# Shaping a nanobody against a STAS domain protein

The target is a STAS domain-containing protein from Bacillales, possibly a single domain of it. The binding site lies mainly on its helices.

Target sequence: MGSFNFNVNSEEKIFDVKVEGSFSEGDAVSFINQYNKHTASFNPTEYIIDLDCTDLKVSDNDVLPMLEQCYKMYKESGFSKVIFKIKQNTILKMQLGRIARSTGLSNYEIIEV

Starting nanobody: QVQLQESGGGLVQPGGSLRLSCAASGFTFSNFVISWVRQAPGEGREWVSFINGNGSLTYYADSVKGRFTIARDNVKNTLYLLMDSLKSDDTAVYYCAKPGDDENGPEVYYWGQGTQVTVSS

Predicted starting complex, target first:
Amino acid sequence: MGSFNFNVNSEEKIFDVKVEGSFSEGDAVSFINQYNKHTASFNPTEYIIDLDCTDLKVSDNDVLPMLEQCYKMYKESGFSKVIFKIKQNTILKMQLGRIARSTGLSNYEIIEV
Amino acid sequence: QVQLQESGGGLVQPGGSLRLSCAASGFTFSNFVISWVRQAPGEGREWVSFINGNGSLTYYADSVKGRFTIARDNVKNTLYLLMDSLKSDDTAVYYCAKPGDDENGPEVYYWGQGTQVTVSS
């Protein structure tokens, strides 16, 4: 079961996002729906989005297509920077970079912790 | 009062086509990601496709990619699923689903009554 949490830090201009567990399609739909509600309350172009994926389970390739849609969403929102925090995982880091290139997201950083 | 009503199901031969519709009311349709979900007898629910509010983002399960097309009409508050090249494995009750508004809580979905699709030779 996947879960997520959002926090808008207006003083630092950071949109904090934590994702964890195994995301189903229903979890992705709920995530996108809630993302849209939160991002309507501020101007994303003034903000960094910080995605903490350190507790996200990547158990199969079905997650990658949903991540691609989320990348397009981040790009369209226009955040000044997109930060992905992951556990050390060379394969996942390469996959996230590949998705960024295929979606045209250029202002990103992947941090292994 | 959220209401979702599916229609367009029926009996069809393999290789055939159907168009499913979901009439929505009781909420601002264009604000929500809406999904098609199916359930075959004795099986769990399977997400088939979803589409975001303005239609710019779509998702398809691998089992239906290239054969099914999701669309929405935000003027008529209607969700569609165009199903081509139907197979016996597509036999199921098809539901449209709206996510709940609850932030950070357990996911709650609103479901229609479903429409039966049967693919049989």
């Amino acid at each position: 079961m996947g879960s997520f949490n959002f926090n808008v830090n207006s003083e630092e201009k950071i949109f904090d996002v934590k994702v964890e567990g195994s995301f189903s399609e229903g979890d992705a739909v709920s995530f996108i729906n809630q993302y849209n509600k939160h991002t309507a309350s501020f101007n994303p172009t003034e903000y960094i989005i910080d995605l903490d994926c350190t507790d996200l389970k990547v158990s199969d390739n079905d997650v990658l297509p949903m991540l691609e849609q989320c990348y397009k969403m981040y790009k369209e929102s226009g955040f000044s920077k997109v930060i992905f925090k992951i556990k050390q995982n060379t394969i996942l880091k390469m996959q996230l970079g590949r998705i960024a290139r295929s979606t045209g997201l250029s202002n990103y950083e992947i941090i292994e912790v | 009062q959220v209401q979702l009503q599916e229609s367009g199901g029926g009996l069809v031969q393999p290789g055939g086509s159907l168009r499913l519709s979901c009439a929505a009311s009781g909420f601002t349709f264009s604000n929500f990601v809406i999904s098609w979900v199916r359930q075959a007898p004795g099986e769990g629910r399977e997400w088939v496709s979803f589409i975001n509010g303005n239609g710019s983002l779509t998702y398809y399960a691998d089992s239906v990619k290239g054969r099914f097309t999701i669309a929405r009409d935000n003027v008529k508050n209607t969700l569609y699923l165009l199903m081509d090249s139907l197979k016996s494995d597509d036999t199921a009750v098809y539901y449209c689903a709206k996510p709940g508004d609850d932030e950070n809580g357990p996911e709650v979905y609103y479901w229609g009554q479903g429409t039966q699709v049967t693919v049989s030779s």

Numbering runs sequentially along each chain, without an antibody scheme. All structures and binding effects here come from computation rather than measurement.

At the start, the binder's Val33, Phe50 and Pro99 gather around target Val29, Ile32 and Asn33. Binder Trp47, Tyr59 and Tyr109 cover the area around target Glu25 and Gly26, while binder Leu57 reaches target Lys72 and Met73. Each variant is built on and compared with the current lead, initially this starting design.

## The surface around target Val29

Q: Is binding gained or reduced with F50I?

A: Greatly reduced, the prediction says. Phe50, in CDR2, rests against target Val29 and Ile32, and with isoleucine no reliable bound structure emerges. Both side chains are hydrophobic, so the ring's size and flat shape may be what this patch needs.

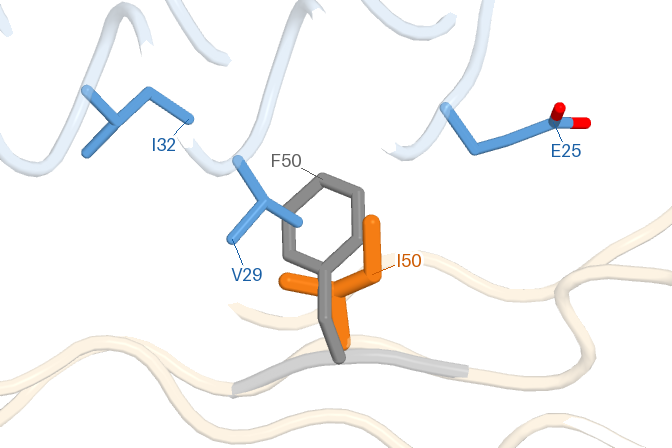
F50I overlaid on the earlier pose, with the old side chain in gray, the new in orange, and target Glu25, Val29 and Ile32 in blue. Throughout, dashed lines are the polar contacts of just the one model drawn; only those that persist from model to model count as bonds in the text.

Q: Is the Y109F variant a weaker or stronger partner for the target?

A: Stronger, by prediction, and it becomes the current lead. In CDR3, Tyr109 lies against target Gly26 and Val29 and hydrogen-bonds to the Gly26 backbone. Phenylalanine keeps the packing without the bond, which suggests that the hydroxyl does not repay the cost of leaving water. The gain comes even though binder Phe32 loosens from target Asn33 and binder Asp101 loses a backbone hydrogen bond with target Lys37.

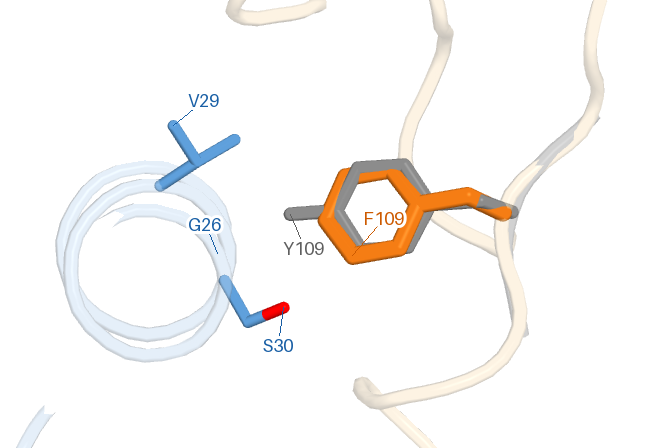
Y109F beside target Gly26, Val29 and Ser30.

Q: In your view, does F50V make the binder stick better to the target?

A: No, it makes predicted binding much worse. Valine replaces the ring that covers target Val29 and Ile32, and the binder can no longer be placed with confidence. A short, branched side chain probably cannot fill that space.

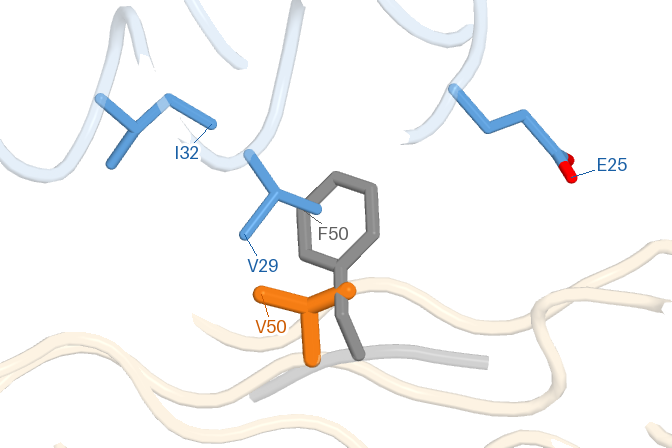
F50V with target Glu25, Val29 and Ile32.

Q: Is the P99A/D101T variant expected to keep, gain or lose binding?

A: It is expected to lose some. In CDR3, Pro99 sits against target Val29 and Asn33, whereas alanine only grazes them and target Ser30. Binder position 101 just brushes target Lys37 either way. Lost proline packing is a plausible cause, despite added CDR2 contacts, but the two mutations cannot be separated.

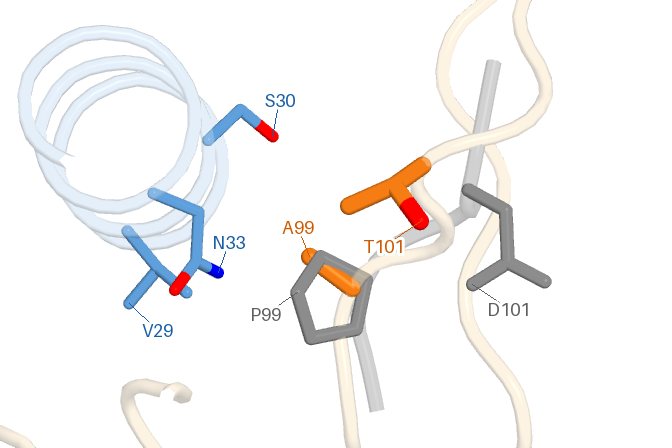
P99A/D101T with target Val29, Ser30 and Asn33.

Q: What does P99L do to the interaction with the target?

A: It loosens the modelled interaction. Leucine keeps contact with target Asn33 but trades target Val29 for Ser30. Putting a greasy side chain against two polar residues may be a poor exchange, and extra CDR2 contacts do not make up the loss.

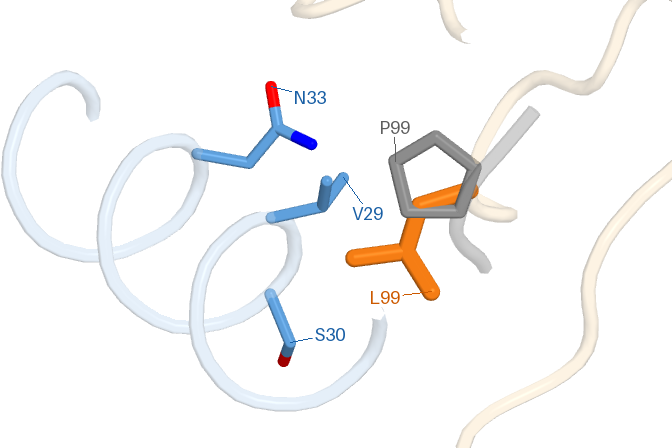
P99L beside target Val29, Ser30 and Asn33.

## The CDR2 edge and the central helix

Q: What does T58H do to affinity for the target?

A: It leaves predicted affinity about the same, so the mutation is not kept. Binder Thr58 only skims target Gln69, while His58 makes a backbone hydrogen bond with it. Binder Ser56 and Leu57 also gain contacts, but similar ones appear in variants that fare worse, so they are a poor guide to improvement.

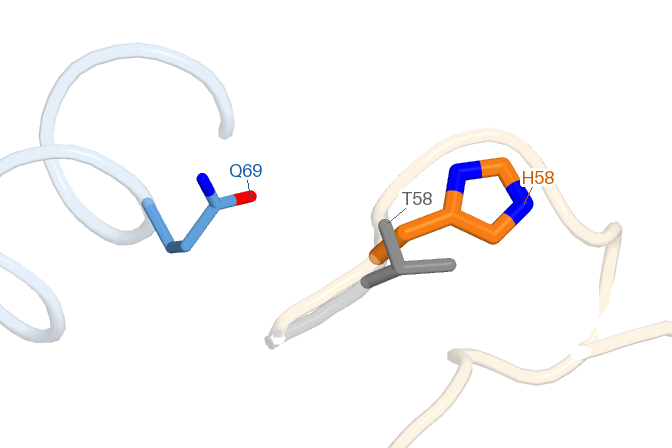
T58H next to target Gln69.

Q: Is binding gained or reduced with P99E?

A: Neither; computed binding is essentially unchanged, and Pro99 stays. Glutamate gives up proline's contact with target Val29 but hydrogen-bonds to target Ser30 and Asn33. These bonds may offset the lost packing, something the side chains of alanine and leucine cannot offer.

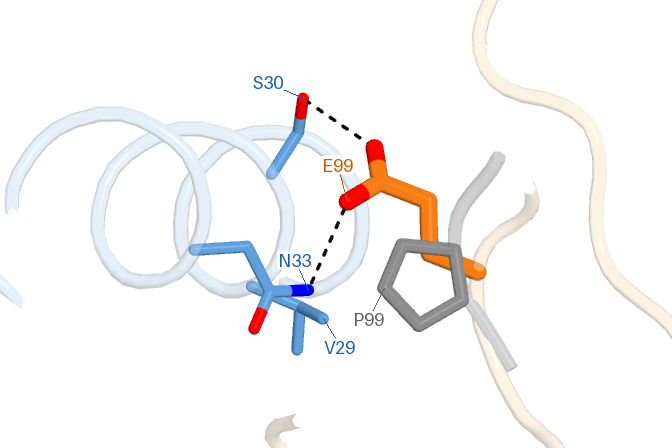
P99E beside target Val29, Ser30 and Asn33.

Q: Is the V33M/P106W variant a weaker or stronger partner?

A: Far weaker, it appears from the prediction. Binder Val33 nestles among target Val29, Ile32 and Asn33, with a backbone hydrogen bond to the last, and binder Pro106 has one to target Ser30. With both enlarged, no dependable complex is found. Crowding is plausible, though either mutation could be responsible.

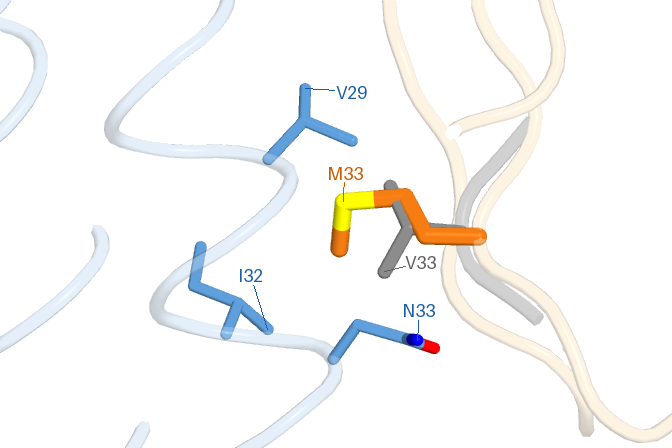
V33M with target Val29, Ile32 and Asn33.

Q: Would you say F109I makes the binder stick better?

A: No, predicted binding is much worse. Phe109 covers target Gly26 and Val29, while isoleucine makes no lasting contact with the target. Glycine leaves a flat opening on a helix, which a ring probably covers better than a branched chain can.

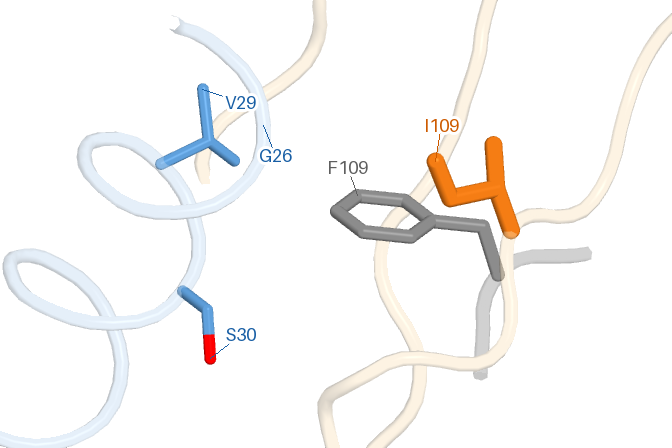
F109I with target Gly26, Val29 and Ser30.

## CDR1 and CDR2

Q: Is the I34M/G53S variant expected to keep, gain or lose binding?

A: It is expected to gain, and both mutations enter the current lead. Binder position 34 has no stable target contact before or after. Ser53 lightly touches target Asn36, which Gly53 does not. Binder Asn52 gains a hydrogen bond to that same residue, and binder Leu57 settles against target Lys72 and Met73. The pair may adjust how the loops sit, but neither mutation can take the credit alone.

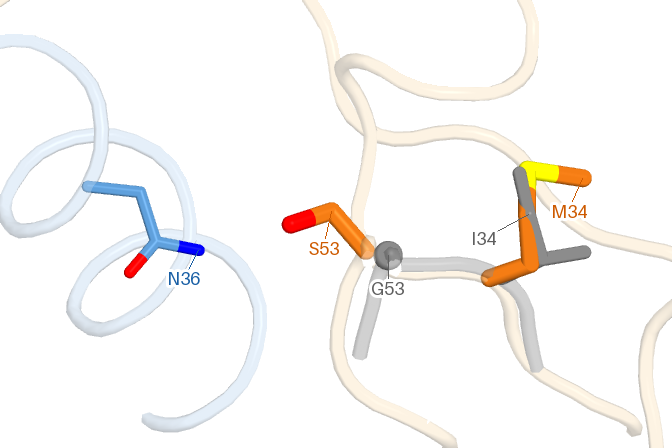
I34M/G53S with target Asn36.

Q: Can you say what F50S does to the interaction?

A: It loosens the predicted interaction drastically. In the current lead, Phe50 meets target Ala28, Val29 and Ile32, and with serine no convincing binding arrangement remains. A small polar group probably leaves this hydrophobic patch uncovered, consistent with the losses for isoleucine and valine.

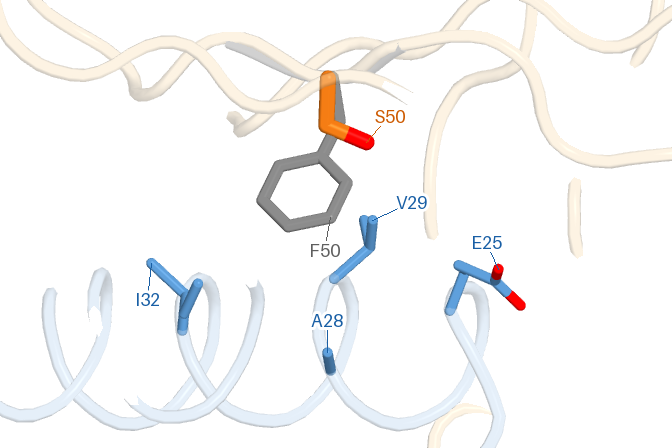
F50S overlaid on the earlier pose, with target Glu25, Ala28, Val29 and Ile32.

Q: A basic question: what does Y59R do to affinity?

A: It sharply reduces computed affinity. Binder Tyr59 hydrogen-bonds to target Glu25 and lies against it, as well as target Pro65 and Met66. Arginine could in principle pair with the glutamate, yet the variant has no trustworthy pose. A flexible, charged chain seems a poor substitute for a rigid ring with a polar tip.

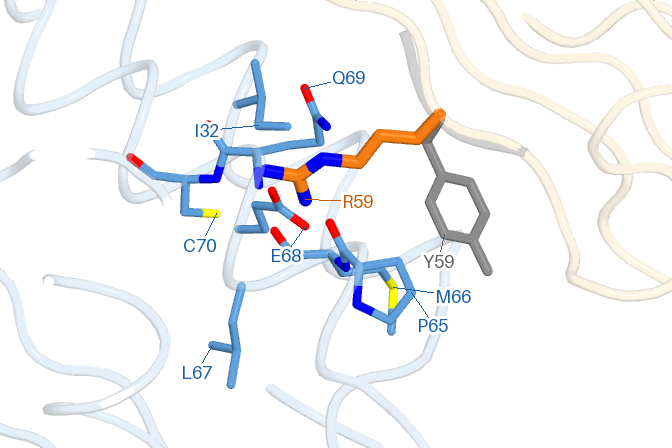
Y59R overlaid on the earlier pose, with target residues including Ile32, Pro65, Met66 and Gln69.

Q: Is binding gained or reduced with F32A?

A: Predicted binding is severely reduced. Phe32, in CDR1, only brushes target Asn33 and Lys37, so its contacts do not explain why the variant cannot be reliably positioned. The ring may support the loop that presents binder Val33.

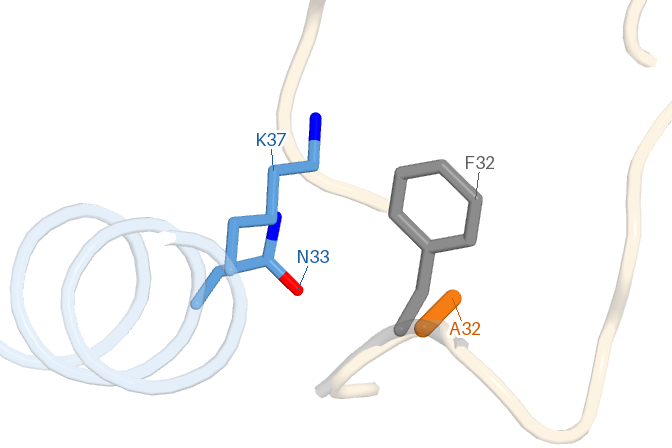
F32A overlaid on the earlier pose, with target Asn33 and Lys37.

## CDR3 and its neighbouring loops

Q: Is the S53G/F109W variant a weaker or stronger partner?

A: Weaker, as modelled. Trp109 still covers target Gly26 and Val29, while Gly53 loses the light touch on target Asn36. Binder Asn52 loses its bond to that asparagine, and binder Asp101 its salt bridge with target Lys37. These losses may outweigh the removal of a close approach between two acids, binder Glu107 and target Asp27. Neither mutation is tested alone.

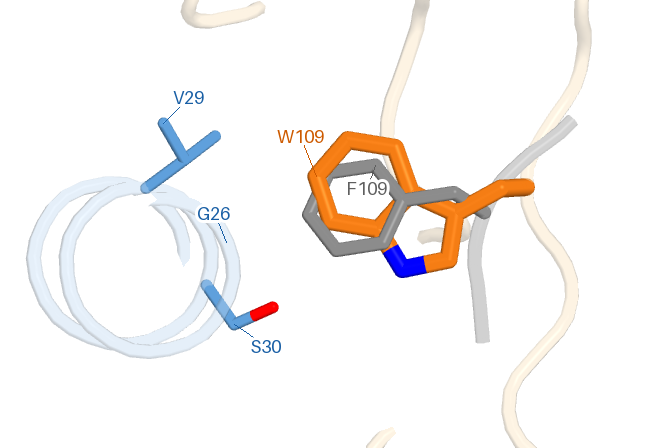
F109W beside target Gly26, Val29 and Ser30.

Q: I would appreciate your view: does E107H make the binder stick better?

A: Yes, it improves predicted binding and joins the current lead. Glu107 touches target Gly26 and hydrogen-bonds to the backbone of target Asp27, but also sits close to that aspartate's negative charge. Histidine makes no persistent target contact. Relief from repulsion appears to be worth more than the contacts given up.

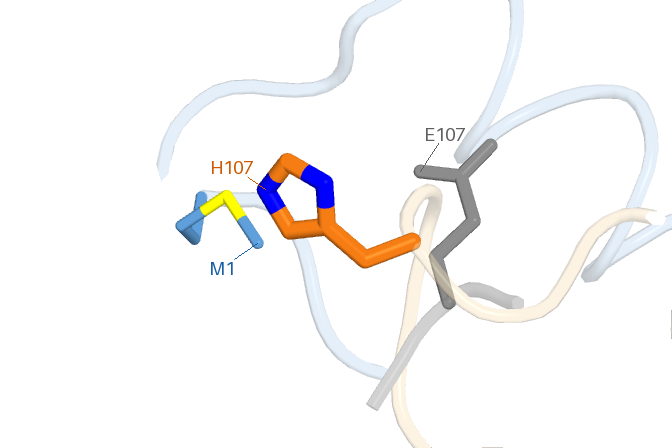
E107H with the old binder overlaid on the new pose, and target Met1 shown.

Q: Should we expect the E103H variant to keep, gain or lose binding?

A: Expect it to lose some. Binder Glu103 rests on target Gln34, whereas histidine lies against target Lys37. The salt bridge from binder Asp101 to that lysine disappears, which may explain the loss even though binder Trp47 gains contact with target Val29.

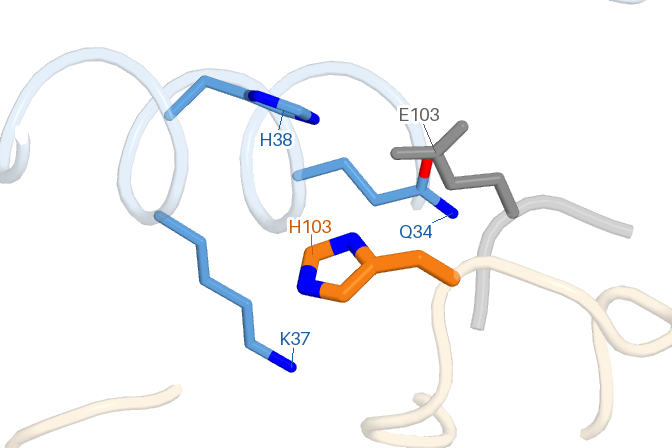
E103H with the old binder overlaid on the new pose, beside target Gln34, Lys37 and His38.

Q: What does S35K do to the interaction?

A: It greatly loosens the computed interaction. Binder Ser35 sits just within reach of target Val29, and with lysine no credible complex forms. There is probably little room for a long, charged side chain beside this hydrophobic contact.

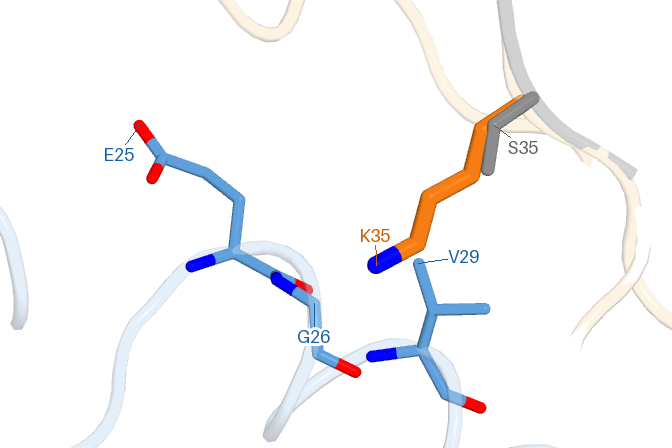
S35K overlaid on the earlier pose, with target Glu25, Gly26 and Val29.

Q: What does F32Y/E103D do to affinity for the target?

A: It leaves predicted affinity roughly where it was, and neither mutation is kept. Tyr32 grazes target Asn33 just as phenylalanine does. Asp103 exchanges glutamate's packing on target Gln34 for hydrogen bonds to target Gln34 and His38, and leans on the histidine. Retaining both a ring and an acid may be enough, though opposing effects could also cancel.

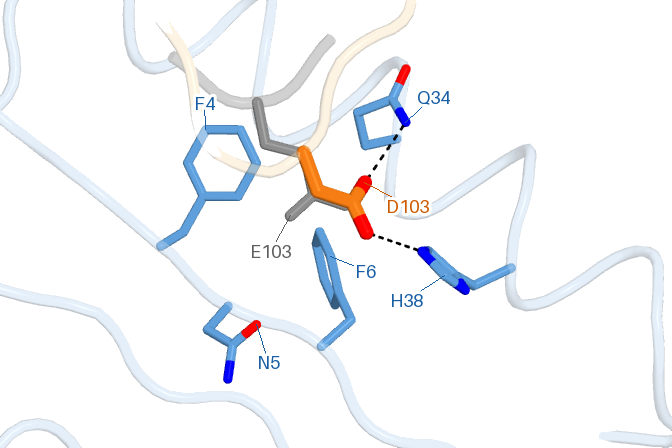
E103D with target residues including Phe4, Phe6, Gln34 and His38.

## The whole interface

The best design carries I34M/G53S/E107H/Y109F. It is predicted to bind far better than the starting nanobody, and its interface is modelled with confidence.

Final sequence: QVQLQESGGGLVQPGGSLRLSCAASGFTFSNFVMSWVRQAPGEGREWVSFINSNGSLTYYADSVKGRFTIARDNVKNTLYLLMDSLKSDDTAVYYCAKPGDDENGPHVFYWGQGTQVTVSS

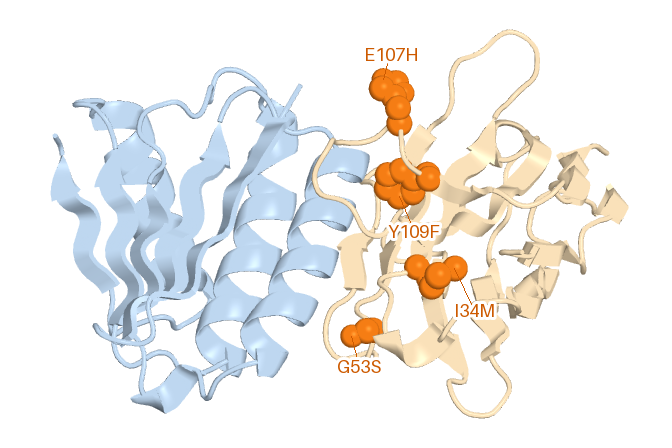
The final complex, with the target in pale blue, the binder in pale orange, and side chains that differ from the start as orange spheres.

The predictions favor a close-fitting hydrophobic cover over target Gly26, Val29 and Ile32. On the binder, that means a compact Val33 with aromatic Trp47, Phe50 and Phe109. At position 109, phenylalanine does better than tyrosine and far better than isoleucine. Binder Tyr59 adds both a ring against target Met66 and a hydrogen bond to target Glu25. Binder position 99 suits proline for packing, or glutamate for hydrogen bonding.

Around this core, the favored design pairs binder Asn52 with target Asn36, binder Ser56 with target Glu76, and binder Asp101 with target Lys37, while binder Leu57 lies along target Gln69, Lys72 and Met73. The binder also keeps Met34 and Ser53 as a pair, an aromatic ring at 32 and an acid at 103.

The predictions argue against shrinking binder Phe50 or Phe32, replacing Tyr59 with arginine, putting lysine at 35 or leucine at 99, and enlarging positions 33 and 106 together. They also favor keeping negative charge at binder position 107 away from target Asp27, even at the price of a hydrogen bond.